Side-chain changes in a minibinder against a family 12 glycosyl hydrolase

The starting design was a 78-residue minibinder that lay against a family 12 glycosyl hydrolase from Micromonospora matsumotoense, using a strand, a helix and its C-terminal tail. All structures and outcomes described here were computed, and none was measured in an experiment.

Target sequence: MSANRNVNTSWQLTVTQNGTVNQIVAYDVWFHPMANPGSTDQPTNELMIWPYRSKASPAGSRQGTVTIAGTSGEVWRGTVGTWSVYSYVRTTNTTNANLNIRDFTNDVVRRGWMDNSKYLTSVQAGPEIFTGNGQVVTSSYSVNIN

Starting design: DESFSASDVRLSFSVEEGENPDEPDRLTATLTIRNPDSGLVTLFFYFALGSKLDARRALRKAYEAALDRAPALLGVKI

Backbone model:
Amino acid sequence: MSANRNVNTSWQLTVTQNGTVNQIVAYDVWFHPMANPGSTDQPTNELMIWPYRSKASPAGSRQGTVTIAGTSGEVWRGTVGTWSVYSYVRTTNTTNANLNIRDFTNDVVRRGWMDNSKYLTSVQAGPEIFTGNGQVVTSSYSVNIN
Amino acid sequence: DESFSASDVRLSFSVEEGENPDEPDRLTATLTIRNPDSGLVTLFFYFALGSKLDARRALRKAYEAALDRAPALLGVKI
Repeated sequence: MSANRNVNTSWQLTVTQNGTVNQIVAYDVWFHPMANPGSTDQPTNELMIWPYRSKASPAGSRQGTVTIAGTSGEVWRGTVGTWSVYSYVRTTNTTNANLNIRDFTNDVVRRGWMDNSKYLTSVQAGPEIFTGNGQVVTSSYSVNIN
Repeated sequence: DESFSASDVRLSFSVEEGENPDEPDRLTATLTIRNPDSGLVTLFFYFALGSKLDARRALRKAYEAALDRAPALLGVKI
């Protein structure tokens, strides 16, 4: 049995929008078939988790809703270039996210969308700004892998 | 065990439409990082945006670097 590790994260934010803004604030989590990919090894899967969005929709098509650890969200499945992308979009925006990324990877595996032989190789987080004027402030951000 | 954390990362942004349909939009952004040991660091960005996707990627990468200045390659089995 492979070791199951938690990827606990907290993210406290303030989002200011001056007029109409199209933006998201999201985690991007990357997966490879190997633990130590080189610079030429492409990821095979991407998991996005969106605590906050104003307008944009994820890549692909909406698969429904799910509750993960007491939080309700939309689930989307698509393809970007050469990799599959799965996006979990909170039904209500939050500026105070506390989550275990493993709960989301488990849901992707349960759906049969990703092989459980993959490795989580990177956790990235930040805003994506499409249009408008505003601010995104991180007052606290942490990731712990145990 | 691995861990990383950050605090007080501030992004102010403004997307200005190009003057003509063929001119790219422009992103002006200020990224301010408060380091408890060294104080306030402010980075200023101007981008001529080829597409709206480029704006998302450029700004997102800067913010990611502010949140995790020395990212380690993870190898977490799922």

The binder's first strand, from E2 to V15, paired through backbone hydrogen bonds with the target segment from G132 to I145. Its helix presented R56, R60, Y63, E64 and L67 to the neighbouring target strands. In the tail, L74, V76 and I78 made backbone bonds to target T121, L120 and K118.

Round 1 tested S12->H at a binder strand position that hydrogen-bonded to target Q135. The variant scored below the starting design. Histidine kept the bond and added packing on Q135, but binder Y63 lost contacts with target V136 and T138, which may have outweighed the local gain.

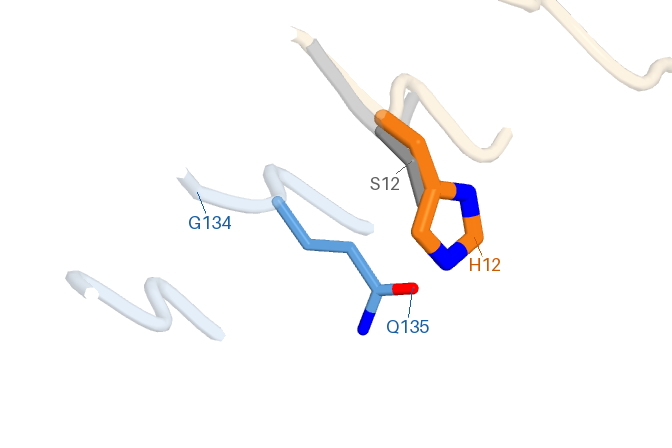
S12->H beside target G134 and Q135, with the old side chain in gray, the new one in orange and target residues in blue. Only one of the repeated predictions is pictured each time, with dashes for its possible hydrogen bonds; some don't hold up in repeat predictions, and the text doesn't count them.

In round 2, R10->W replaced a strand arginine that rested on target V137. Computed binding went down. Tryptophan covered both target Q135 and V137, while binder Y63 and L74 lost packing on target T138 and S122, respectively. The broader side chain apparently did not make up for a looser fit elsewhere.

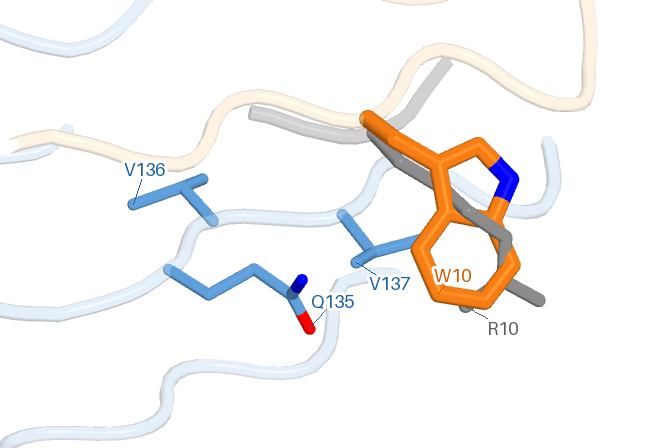
R10->W with target Q135, V136 and V137.

Round 3 combined A6->D + E64->D. Binder A6 made a backbone bond to target Y141, and E64, on the helix, touched target Q124 near the like-charged target D28. The pair was predicted to bind far more weakly, and the binder could not be placed reliably. Aspartate is generally poor in both strands and helices, so either change could have been responsible.

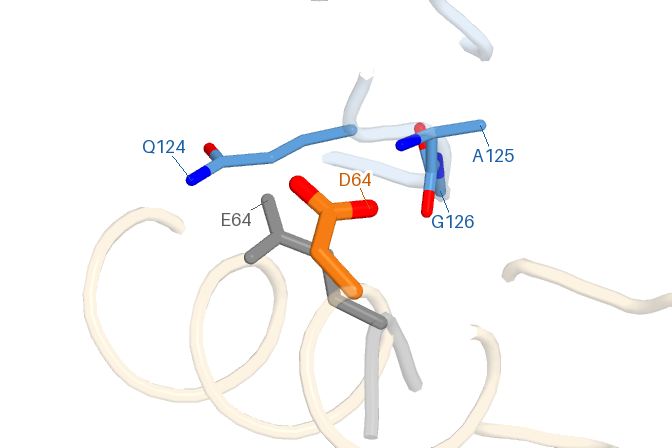
E64->D, laid onto the earlier design's pose, with target Q124, A125 and G126.

Round 4 introduced F13->V + E64->M. The binder's F13 ring lay among target V21, I129 and G132 through Q135, while E64 leaned on target Q124. The variant scored far below the running best. No dependable complex emerged. Valine may have left the ring's site underfilled, although its effect could not be separated from that of methionine.

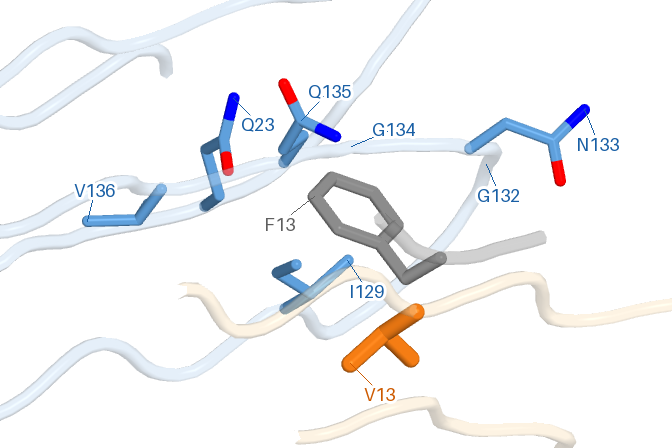
F13->V with target Q23, I129 and G132 through V136.

In round 5, F13->W alone altered the ring that sat against target V21 and I129. This change was predicted to impair binding. Tryptophan reached target Q23 and V136 and bonded to the G132 backbone, but it left V21, and binder S5 and Y63 lost contacts. The larger ring probably fitted only at some cost to the surrounding interface.

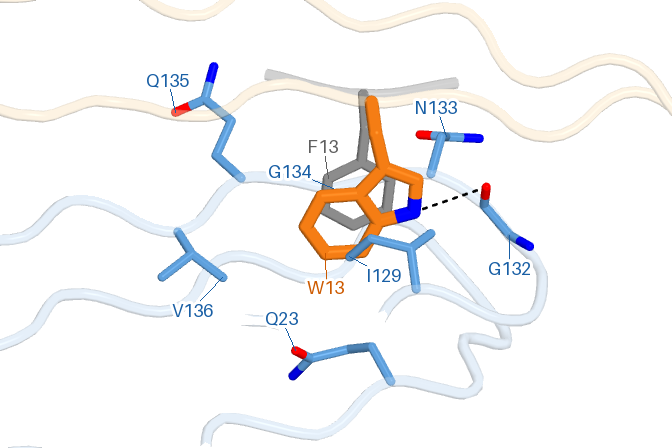
F13->W with target Q23, I129 and G132 through V136.

Round 6 made the change F4->L early in the binder strand, where phenylalanine both packed against target V143 and paired with its backbone. The variant underperformed in silico. Leucine only grazed target Y141, and the backbone bond from binder D8 to target T138 also disappeared, suggesting that this stretch of strand pairing had loosened.

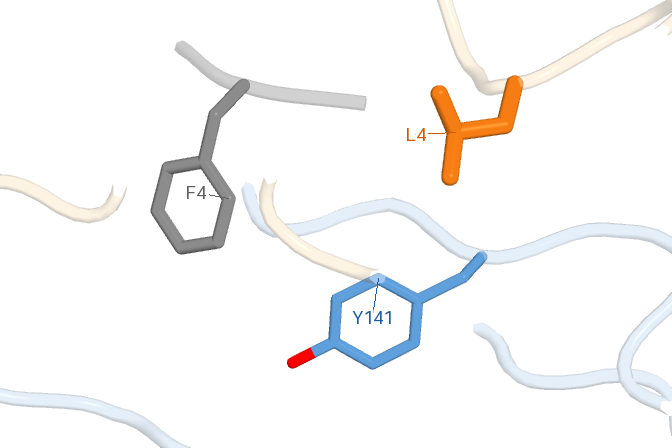
F4->L near target Y141, with the old binder laid onto the new pose.

Round 7 tested R60->K on the helix. Arginine formed salt bridges with target D28 and E128, bonded to the backbones of A26 and G126, and lay against A125 and G126. The variant was predicted to bind more tightly and became the running best. Lysine retained both salt bridges and packed against target E128, while binder R56 gained contact with target I129. The backbone bonds were lost, so this acidic patch seemed to need a positive charge more than arginine's extra hydrogen bonds.

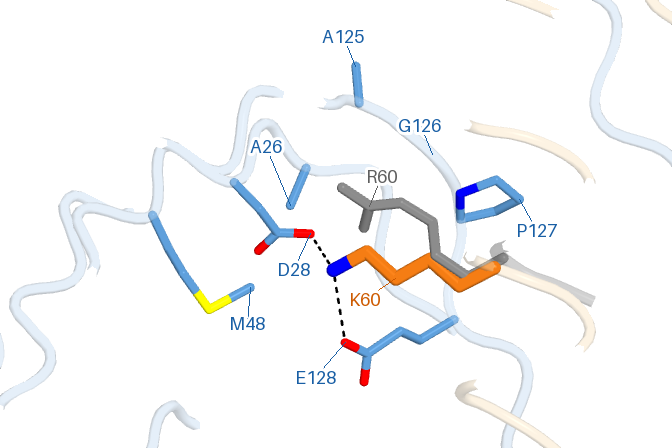
R60->K with target A26, D28, M48 and A125 through E128.

With K60 carried forward, round 8 applied S12->W to the serine that bonded to target Q135. Computed binding fell. Tryptophan lay against Q135 without a hydrogen bond, and binder R56 lost its contact with target I129. Together with the histidine result, this suggested that the position suited a small polar residue better than a ring.

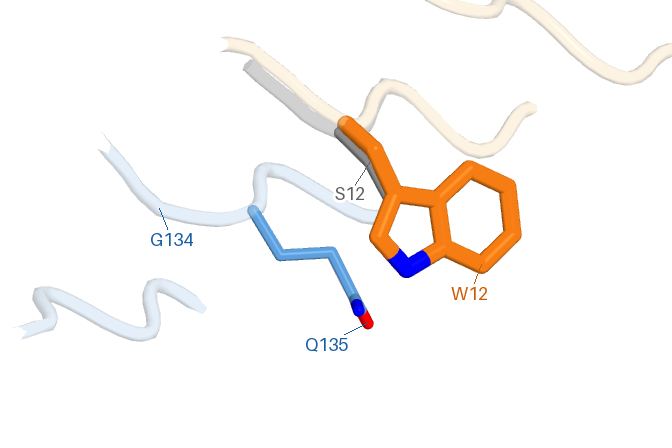
S12->W with target G134 and Q135.

Round 9 paired two helix changes, R56->E + E64->P. In the running best, R56 touched target I129 and F130, and E64 touched target Q124 and A125. The variant underperformed by a wide margin in silico and had no well-defined position on the target. Proline could have broken the helix, and the new glutamate could have been repelled by target E128, but neither was tested alone.

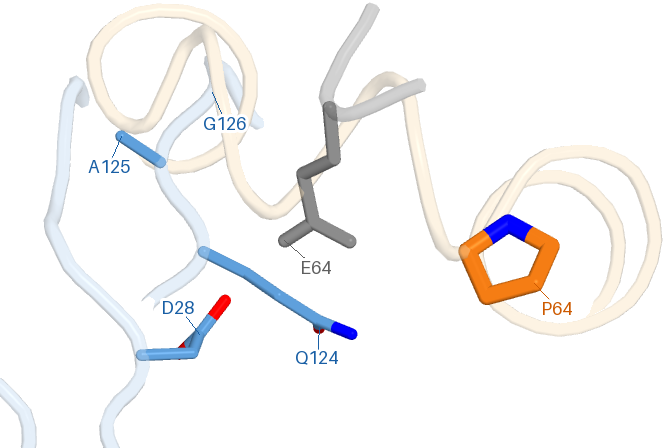
E64->P, laid onto the earlier design's pose, with target D28, Q124, A125 and G126.

Round 10 examined E64->N, replacing the glutamate that lay on target Q124 and A125 close to the acidic D28. It scored below the running best. Asparagine removed the like-charge pairing, stayed against target Q124 and bonded to the A125 backbone. These contacts looked favorable and did not explain the result.

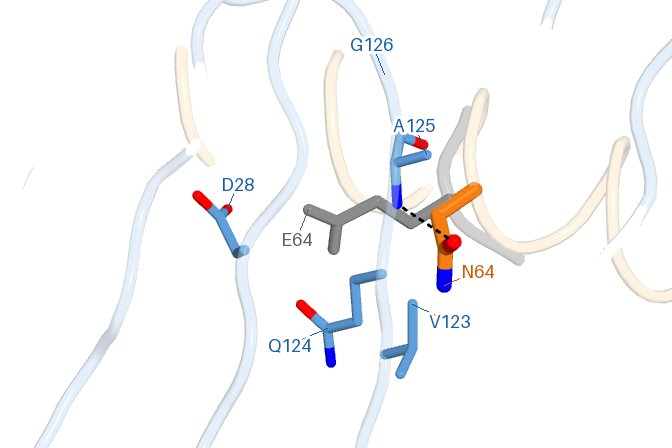
E64->N with target D28 and V123 through G126.

In round 11, E64->S + L67->Y changed the same glutamate along with a helix leucine that nestled among target W11, A125, T138 and Y141. Weaker binding was predicted. Serine bonded to the target A125 backbone, much as asparagine had. Tyrosine bonded to target T138 and still touched Y141, but no longer met W11 or A125. A poorer fit in that pocket was plausible, though both changes may have contributed.

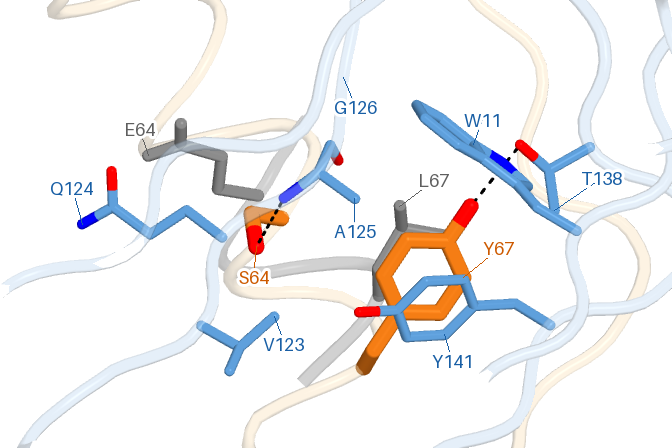
E64->S + L67->Y with target W11, Q124, A125, T138 and Y141.

Round 12 tested Y63->V. This helix tyrosine lay across target G126, P127, V136 and T138, with hydrogen bonds to the last two. Computed binding dropped sharply. Valine kept no lasting contact with the target and the binder shifted, probably because the short side chain could supply neither the ring's reach nor its hydroxyl.

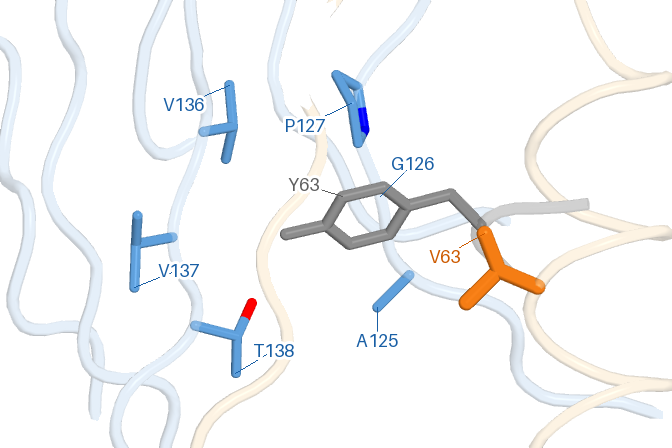
Y63->V with target A125 through P127 and V136 through T138.

Round 13 combined A6->G + L59->D. Binder A6 paired with the backbone of target Y141, whereas L59, on the helix, only brushed target I129. The variant scored far below the running best, and no trustworthy arrangement of the complex was found. Glycine may have made the strand too flexible, or aspartate may have put a charge where the binder needed hydrophobic packing.

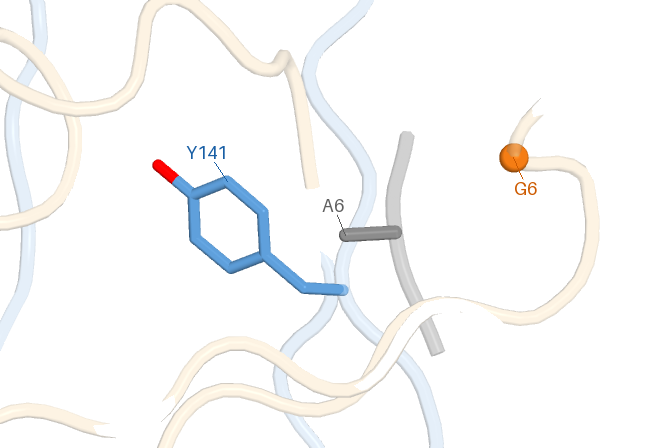
A6->G, laid onto the earlier design's pose, with target Y141.

Round 14 introduced F13->Y + Y63->S, altering the strand ring beside target V21 and I129 and the helix ring beside target P127, V136 and T138. The pair was predicted to impair binding. Y13 preserved the phenylalanine's contacts and added a bond to target Q23, but S63 had no stable hold on the target. Loss of the helix tyrosine was a likely cause, given round 12, although the separate effect of Y13 remained unknown.

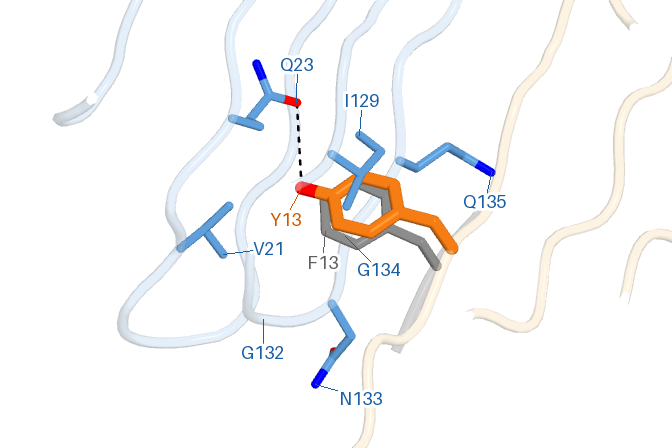
F13->Y with target V21, Q23, I129 and G132 through Q135.

In round 15, L67->F alone replaced the leucine held among target W11, A125, T138 and Y141. The variant was predicted to bind more weakly. Phenylalanine kept these partners except W11, and binder Y63 lost its packing and hydrogen bond with target V136. The same losses had accompanied tyrosine, suggesting that a ring at position 67 disturbed the nearby Y63.

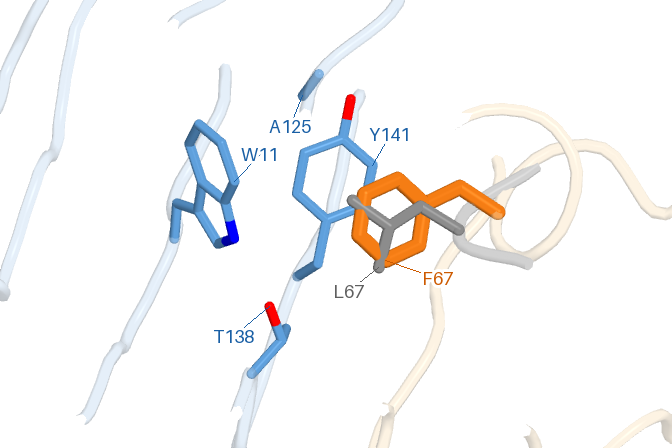
L67->F with target W11, A125, T138 and Y141.

Round 16 tested V15->L + I78->W. Binder V15 touched target I129 and T131 and paired with G132. The terminal I78 sat among target F31, M114, N116 and K118, with a backbone bond to K118. Computed binding went down steeply. L15 maintained the bond to target G132, but W78 made no persistent contact. Tryptophan may have been too large for the terminal site, although the strand change could also have mattered.

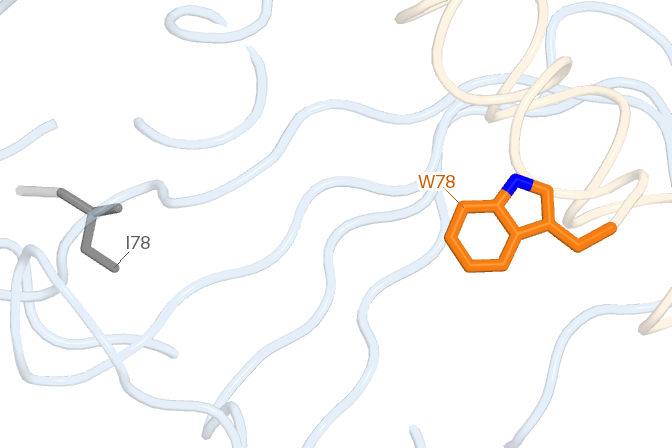
I78->W, with the old binder laid onto the new pose and no target residue near enough to draw.

Round 17 applied A6->R + D8->I to strand residues whose backbones bonded to target Y141 and T138, respectively. The changes were predicted to impair binding severely. The binder's placement was too uncertain for contacts to explain the loss. Every variant at position 6 had ended this way, hinting at a sensitive stretch of strand, but each had carried a second change.

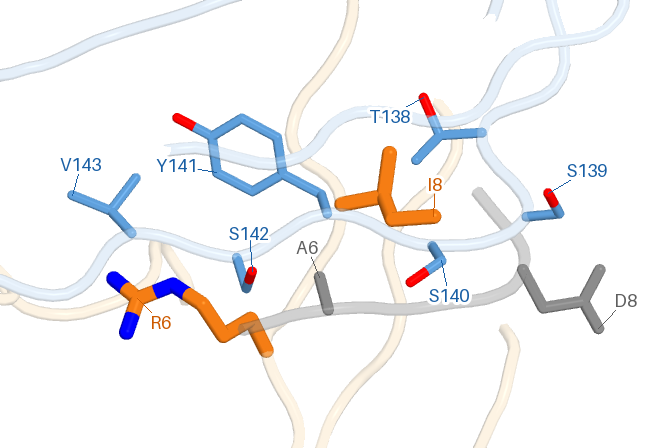
A6->R + D8->I, laid onto the earlier design's pose, with target T138 through V143.

Round 18 made the change L67->Q at the helix site bordered by target W11, A125, T138 and Y141. It scored far below the running best. Glutamine formed hydrogen bonds to target W11, T138 and the A125 backbone. In a largely nonpolar pocket, these probably failed to repay the cost of stripping water from an amide and giving up leucine's hydrophobic packing.

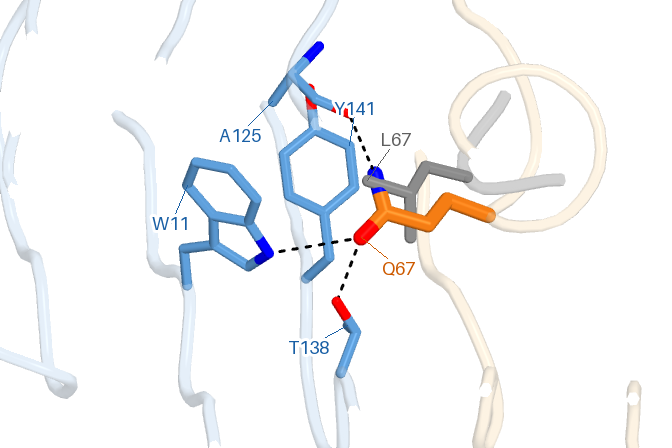
L67->Q with target W11, A125, T138 and Y141.

Round 19 combined E2->Y + F4->T. Binder E2 formed a salt bridge with target R5 and a backbone bond with I145, while F4 lay on target Y141 and V143. The variant outperformed the running best in silico, and both changes were kept. Y2 packed against target I145 and T4 against V143, each preserving its backbone bond, and binder S3 now hydrogen-bonded to target N144. Threonine's preference for strands may explain why pairing survived here but not with leucine. Tyrosine's packing could equally have helped, so neither change could be credited alone.

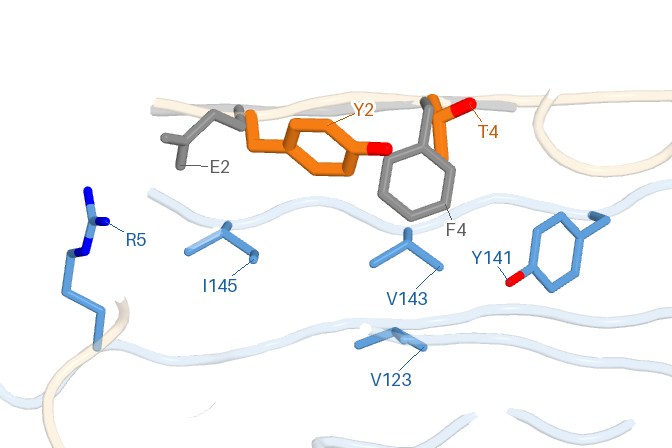
E2->Y + F4->T with target R5, V123, Y141, V143 and I145.

The best design overall carried E2->Y + F4->T + R60->K. It was predicted to bind far more tightly than the starting design, and its interface was modelled with confidence.

Final design: DYSTSASDVRLSFSVEEGENPDEPDRLTATLTIRNPDSGLVTLFFYFALGSKLDARRALKKAYEAALDRAPALLGVKI

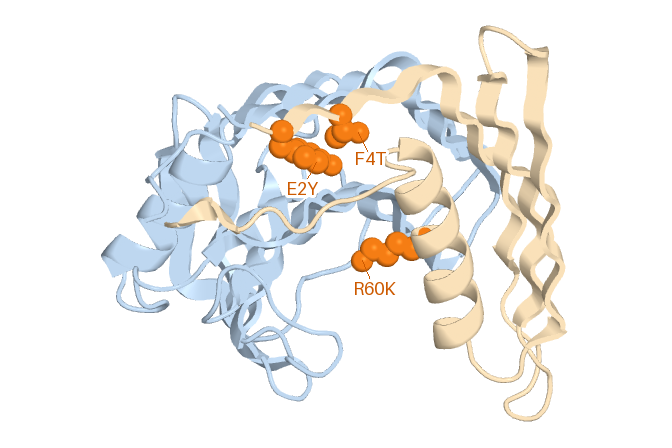
The final complex, with the target in pale blue, the binder in pale orange and side chains that differ from the start as orange spheres.

Taken together, the predictions favored a binder strand that stayed paired along target G132 to I145, with tyrosine and threonine together at binder positions 2 and 4, a small polar serine at 12 and phenylalanine at 13. On the helix, they favored lysine at 60 against target D28 and E128, tyrosine at 63 reaching target V136 and T138, and leucine at 67 beside target W11 and Y141. Glutamate at 64 was preferred to asparagine despite its acidic neighbour. Evidence for retaining binder A6, D8, V15, R56, L59 and I78 was less direct, since they were changed only in pairs. The predictions argued against bulky rings at binder positions 10 and 12, tryptophan at 13, leucine at 4, a short side chain at 63, and an aromatic or polar residue at 67, even where these offered new contacts.